Target, the thiamine biosynthesis protein ThiS from Bacillota: MELMVNGKKEVLLKEMSILAFLEWKGLNPKSVVIEYNENIAKSEEWESIQLKENDQLEVLRLVGGG

Starting binder, a 93-residue minibinder: SRLERAAARSALRRAFLKQNRKENAGINRRLADPKTTLAQRRALVAELKENLISLAKRMPAVTKSFPGLIPVFLDLLEGGADTGGPVIFEFVQ

The site centred on the last strand of ThiS, from Glu58 to Val63, and the glycine tail after it. In the starting design, binder residues 88 to 92 paired with this strand through backbone hydrogen bonds, while hydrophobic side chains covered target Val33, Leu60 and Leu62. The binder's first helix faced an acidic patch made of target Glu35, Glu38 and Glu58.

All structures and effects described here were computed, and none was confirmed by experiment. Each variant made one change to the parent, meaning the best design at that point, and was compared with it.

R2T shortened binder Arg2, at the start of the first helix, where it had only grazed target Asn54 and Gln56. The variant's predicted affinity for the target was about the same, and the parent was kept. Thr2 just reached Gln56, and binder Arg9 moved its salt bridge from target Glu38 to Glu35. So marginal a contact probably left little to lose.

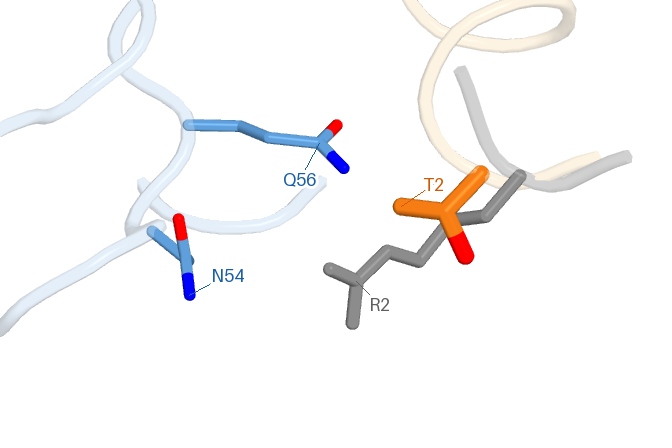
R2T beside target Asn54 and Gln56, with the old side chain in gray, the new one in orange and target residues in blue. Only one of the repeated predictions is pictured each time, with dashes for its possible hydrogen bonds; the text goes by what most predictions agree on, which may be fewer bonds.

V87L lengthened binder Val87, a loop residue just before the pairing strand that rested on target Leu62. The change yielded a binder predicted to grip the target more firmly, and this became the parent. Leu87 kept Leu62 and also reached target Gly64. Nearby, binder Leu77 settled against Leu62, and binder Thr83 formed a hydrogen bond to the Gly64 backbone. The extra carbon may have filled out the packing where the target's strand ran into its tail.

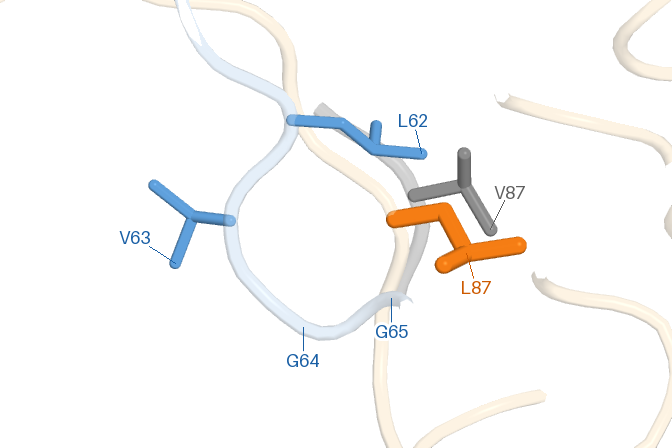
V87L with target Leu62, Val63, Gly64 and Gly65.

L87Y put an aromatic ring at the same binder position, where leucine had spanned target Leu62 and Gly64. The prediction was a worse binder, so Leu87 stayed. Tyr87 lay against Gly64 but no longer against Leu62. Binder Gly84 gained a backbone hydrogen bond with target Gly66, while the Thr83 bond and the contact between binder Leu17 and target Leu60 were lost. Tyrosine was probably too large or too flat for a space that leucine filled better than valine.

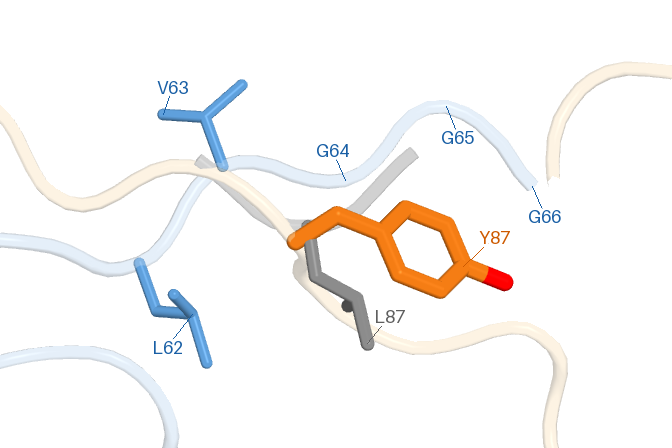
L87Y with the target stretch from Leu62 to Gly66.

F73L removed the ring of binder Phe73, in the fourth helix, which sat against target Val33. According to the prediction, the variant bound much as the parent did, and it was not carried forward. Leu73 made only faint contact with Val33. Binder Val72 and Leu76 had covered that same valine in the starting design, so they may have cushioned the loss.

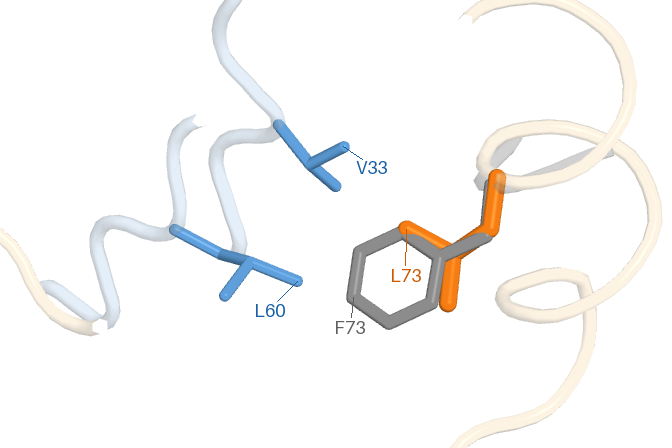
F73L with target Val33 and Leu60.

R2K exchanged one positive side chain for another at binder Arg2, which in this parent hydrogen-bonded to the backbone of target Asn54 and lay against Gln56. When introduced, the change had little effect on predicted binding, and Arg2 was retained. Lys2 merely brushed Asn54, which suggested that the arginine's contacts were worth little.

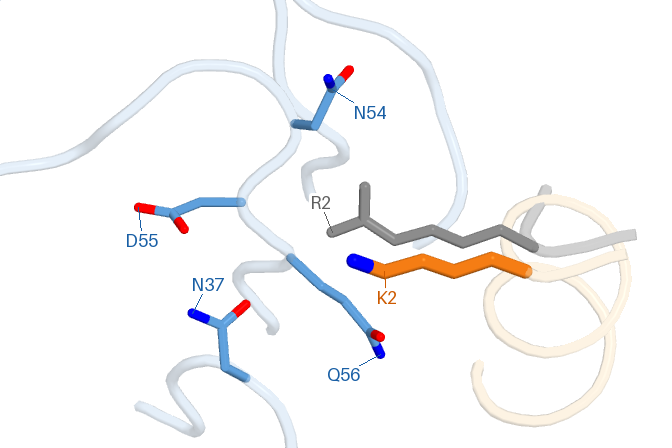
R2K with target Asn37, Asn54, Asp55 and Gln56.

F66W enlarged binder Phe66, in the loop before the fourth helix, where it leaned on target Glu35. Computed affinity was roughly maintained, and the parent stood. Trp66 contacted target Leu60 instead of Glu35, so one packing contact may simply have replaced another of similar value.

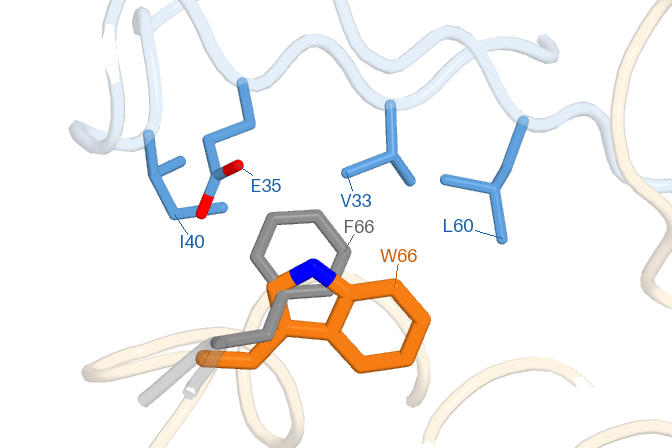
F66W among target Val33, Glu35, Ile40 and Leu60.

L3M altered binder Leu3, a first-helix residue in contact with target Met4 and Lys9. The resulting binder was expected to hold the target about as firmly as the parent, which stayed in place. Binder Met3 kept the contact with target Lys9 and gave up the one with Met4. This packing at the end of the helix appeared to matter little.

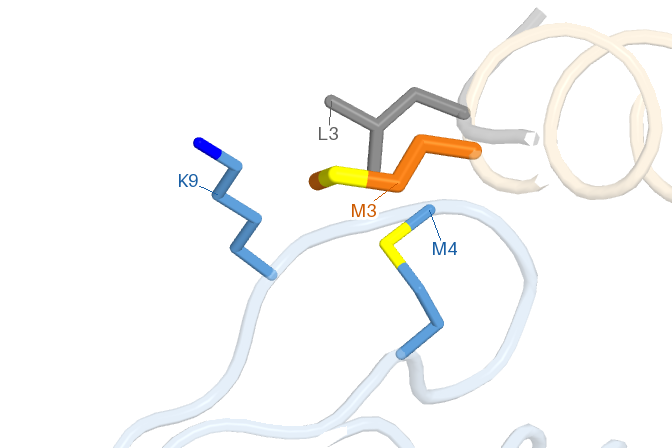
L3M with target Met4 and Lys9.

S10R placed a long, charged side chain in the first helix, where binder Ser10 had hydrogen-bonded to target Glu58 and to the backbone of target Gly7. The modelled result was a far better binder, which became the parent. Arg10 formed a salt bridge with Glu58 and lay along target Asn6, and binder Arg5 gained a salt bridge with target Glu38. Binder Arg13 lost its own bridge to Glu58, and binder Arg2 and Arg14 lost hydrogen bonds to the target backbone. Arginine probably suited this position because it could both pair with the acid and pack against Asn6, outweighing those losses.

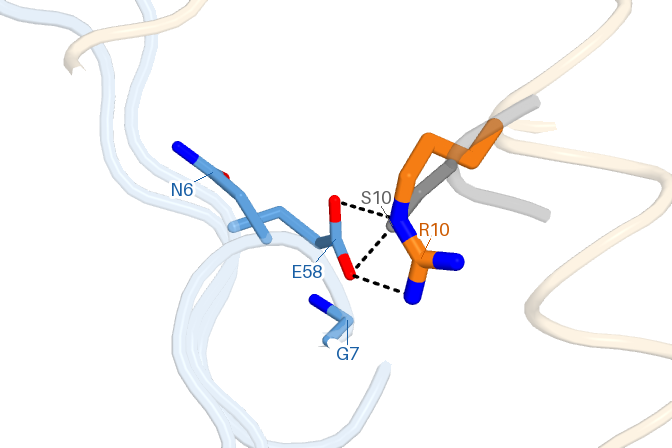
S10R with target Asn6, Gly7 and Glu58.

S65H changed binder Ser65, in the third helix, which scarcely reached target Glu35. In the prediction, the variant bound worse than the parent, and it was dropped. His65 engaged Glu35 no more than the serine had, and the differences lay in the first helix. Binder Arg5 traded its salt bridge with target Glu38 for bridges with Glu35 and Glu58, while packing against Glu38. Binder Arg9 lost its bridge to Glu35, and Arg10 came away from target Asn6. That rearrangement may have been the cost, although the histidine's own contacts did not explain it.

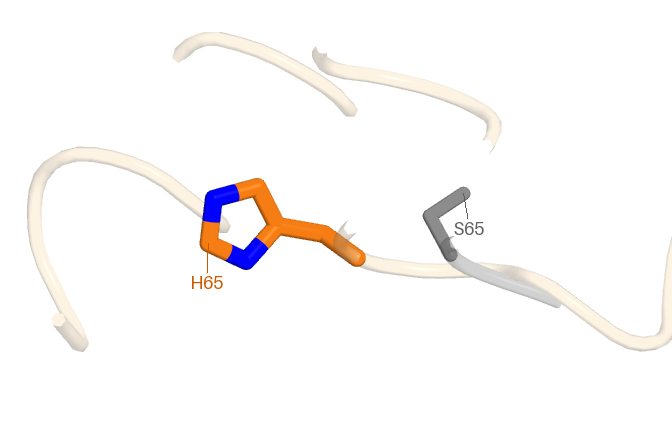
S65H, with no target residue near enough to be drawn.

R13L put a hydrophobic residue in place of binder Arg13, in the first helix, which formed a salt bridge with target Glu35. In this binder the change greatly improved predicted binding, and the variant became the parent. Leu13 packed against target Leu60, and binder Val92 also gained a contact with that leucine. Covering a hydrophobic side chain in the middle of the site was probably worth more than the salt bridge, since charged groups pay a price for shedding water. The change may also have eased repulsion among the helix's many arginines.

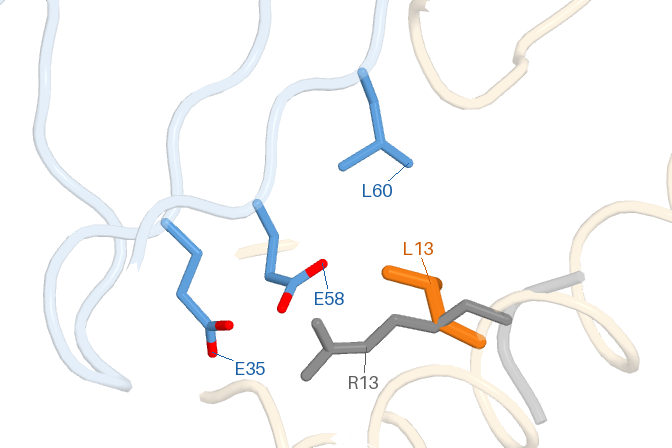
R13L with target Glu35, Glu58 and Leu60.

L3A trimmed binder Leu3, which by then only skimmed target Gln56. The variant's modelled affinity was essentially unchanged, and Leu3 was kept. Ala3 had no consistent contact with the target. As with methionine, the result suggested that the interface did not depend on this side chain.

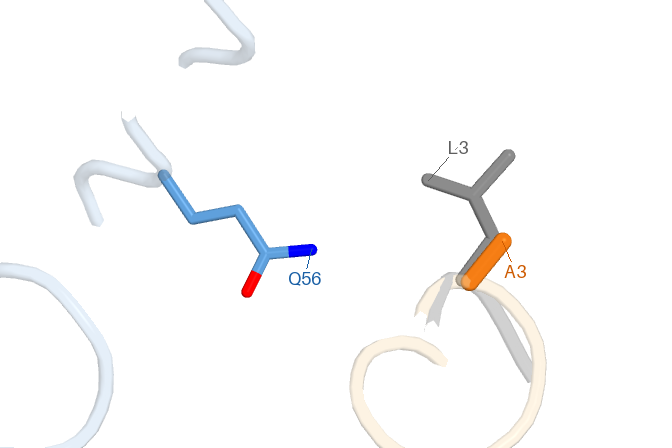
L3A with target Gln56.

F66H gave a polar ring to the loop position where binder Phe66 rested on target Glu35. This produced a binder predicted to grip about as firmly as the parent, so it was not adopted. His66 still packed against Glu35 and added a hydrogen bond to it. The new bond may only have made up for the bonds to water that both groups gave up.

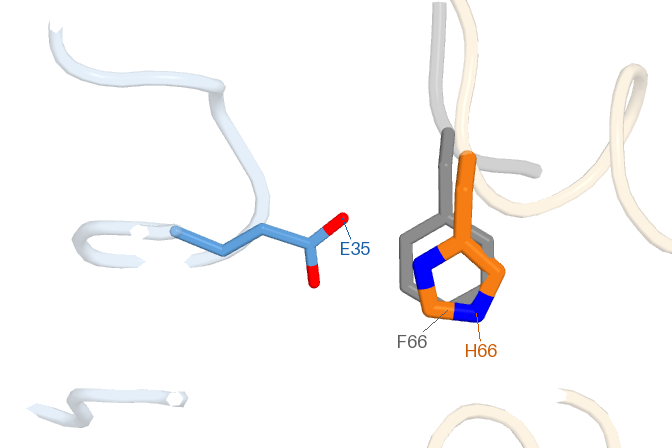
F66H with target Glu35.

E90K reversed the charge of binder Glu90, in the pairing strand. The glutamate had packed against target Arg61 and Val63, and made both a salt bridge and a backbone hydrogen bond with Arg61. The computed outcome was no real change in binding, and Glu90 remained. Lys90 lost the salt bridge and the packing with Arg61 but kept the backbone bond and the Val63 contact. The strand pairing therefore seemed to count for more here than the charge.

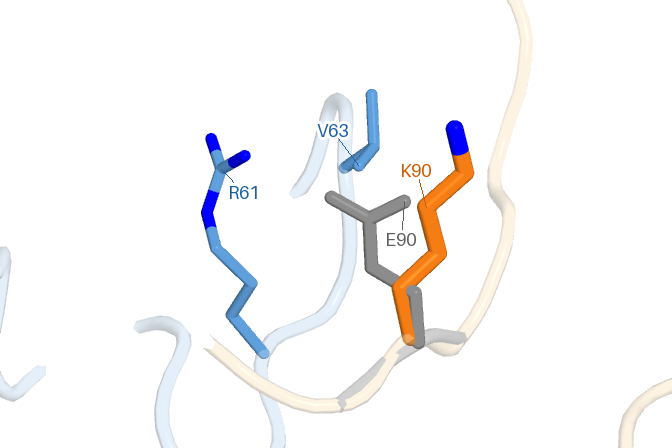
E90K with target Arg61 and Val63.

R10Y substituted a neutral aromatic residue for binder Arg10, which lay along target Asn6 and formed a salt bridge with Glu58. The prediction had this variant binding far worse than the parent, and Arg10 was retained. Tyr10 packed against target Asn6 and Gly7 but did not pair with Glu58. Contacts of binder Arg2 with target Gln56, and of binder Leu69 with target Ile40, were also lost. Since both serine and tyrosine fared much worse than arginine, a positive charge within reach of Glu58 was the likely advantage.

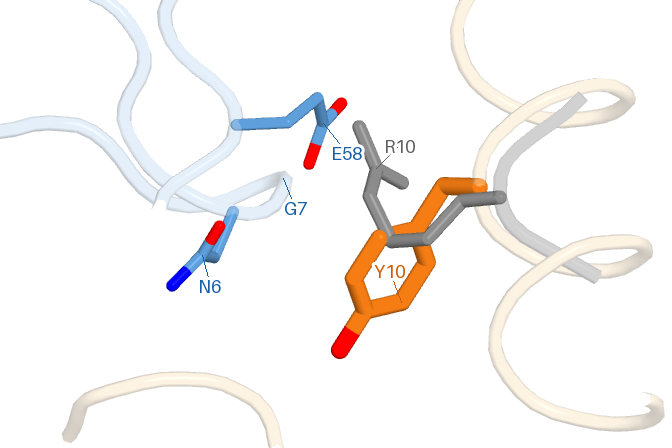
R10Y with target Asn6, Gly7 and Glu58.

V92F enlarged binder Val92, just past the strand, which touched target Leu27, Val59, Leu60 and Arg61 and hydrogen-bonded through its backbone to Asn6 and Val59. Introducing the ring had no appreciable effect on predicted binding, and the parent was unchanged. Phe92 kept both hydrogen bonds and the Leu27 and Val59 contacts, and reached target Lys25 in place of Leu60 and Arg61. The preserved backbone bonds may explain the tolerance.

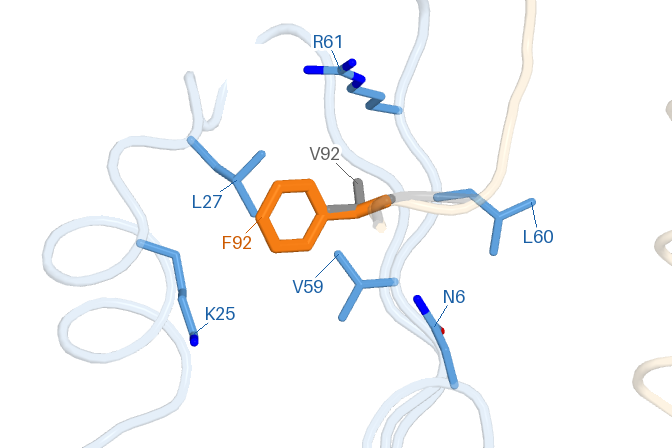
V92F with target Asn6, Lys25, Leu27 and Val59 to Arg61.

R2K was tried again in the current parent, where binder Arg2 hydrogen-bonded to target Asn37 and the Asn54 backbone and rested on Gln56. Predicted affinity again held about level, and the arginine stayed. Lys2 made only glancing contact with Asn54 and Gln56. The lost hydrogen bonds were probably exposed enough for water to replace them cheaply.

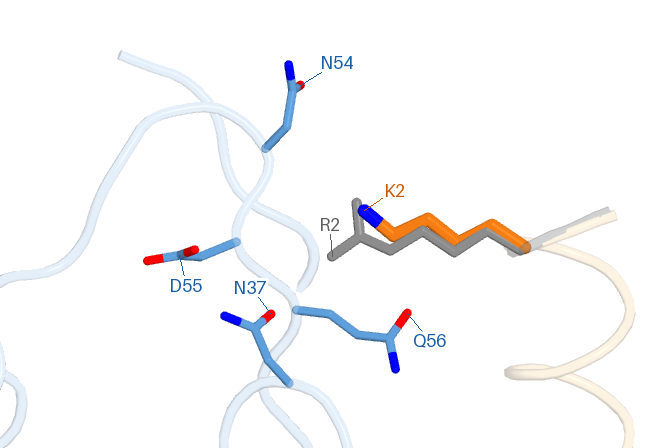
R2K beside target Asn37 and Asn54 to Gln56.

R2P removed the charge from binder Arg2, along with the side chain that engaged target Asn37, Asn54 and Gln56. It gave a binder whose modelled grip was about as firm as the parent's, and it was not taken forward. Pro2 only just met Gln56. Proline is often tolerated in the first turn of a helix, which may be why it cost nothing evident here.

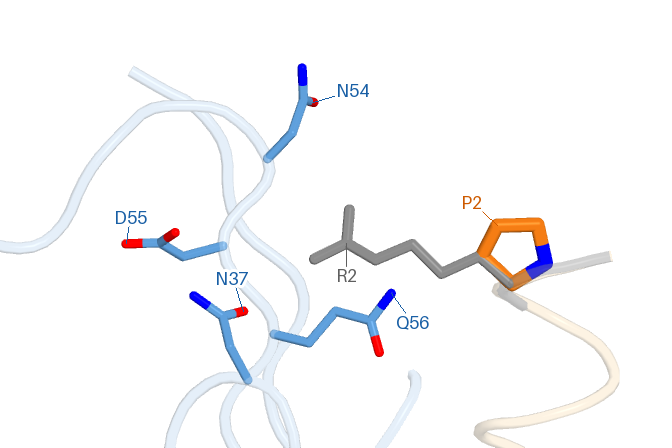
R2P with target Asn37, Asn54, Asp55 and Gln56.

V92Y placed tyrosine at binder Val92, which sat among target Leu27, Val59, Leu60 and Arg61 with its backbone bonded to Asn6 and Val59. By the prediction, the variant bound about as well as the parent, and Val92 was kept. Tyr92 preserved the backbone bonds and packed against Leu27 and Val59 only. Binder Leu76 gained a contact with target Val32, while binder Glu90 stopped packing against Arg61. As with phenylalanine, there seemed to be room for a ring but no benefit from one.

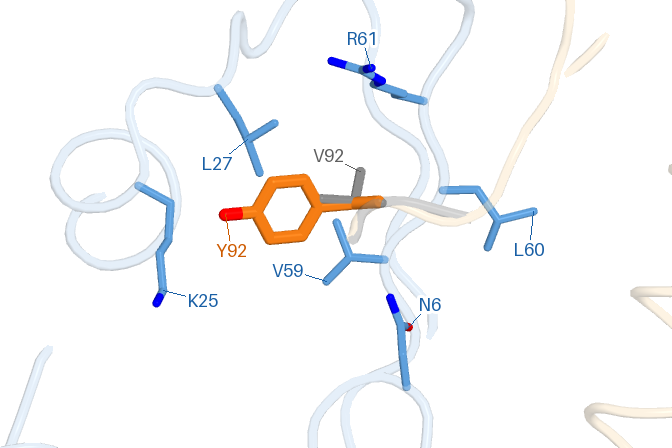
V92Y with target Asn6, Lys25, Leu27 and Val59 to Arg61.

The best design overall was V87L+S10R+R13L: SRLERAAARRALLRAFLKQNRKENAGINRRLADPKTTLAQRRALVAELKENLISLAKRMPAVTKSFPGLIPVFLDLLEGGADTGGPLIFEFVQ

It was predicted to bind far better than the starting design, and its interface was modelled with confidence.

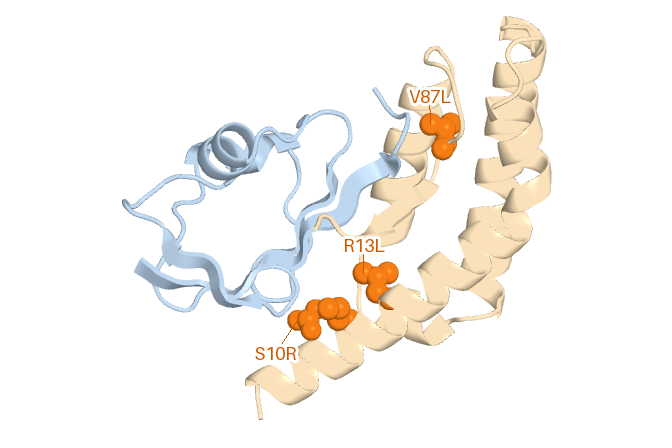
The whole final complex, with the target in pale blue, the binder in pale orange and the side chains that differ from the start as orange spheres.

Taken together, the predictions favored a binder that paired with the last strand of ThiS and covered its hydrophobic side chains. Binder Ile88, Glu90 and Val92 supplied the backbone pairing, Phe89 and Phe91 lay on target Leu62 and Leu60, and the fourth helix covered target Val33. Most of this framework was never varied, so its importance was inferred from the structures. The clearest preferences in the binder were for arginine at position 10 to pair with target Glu58, leucine at position 13 to cover target Leu60, and leucine at position 87 to span target Leu62 and Gly64.

The predictions disfavored tyrosine at binder positions 10 and 87 and histidine at 65, and the original Ser10, Arg13 and Val87 all ranked below their replacements. Binder positions 2, 3, 66, 73, 90 and 92 accepted the changes tried without clear gain or loss. Salt bridges were not equally valuable: the one from position 10 appeared central, the one from position 90 was dispensable, and at position 13 the predictions strongly favored hydrophobic packing instead.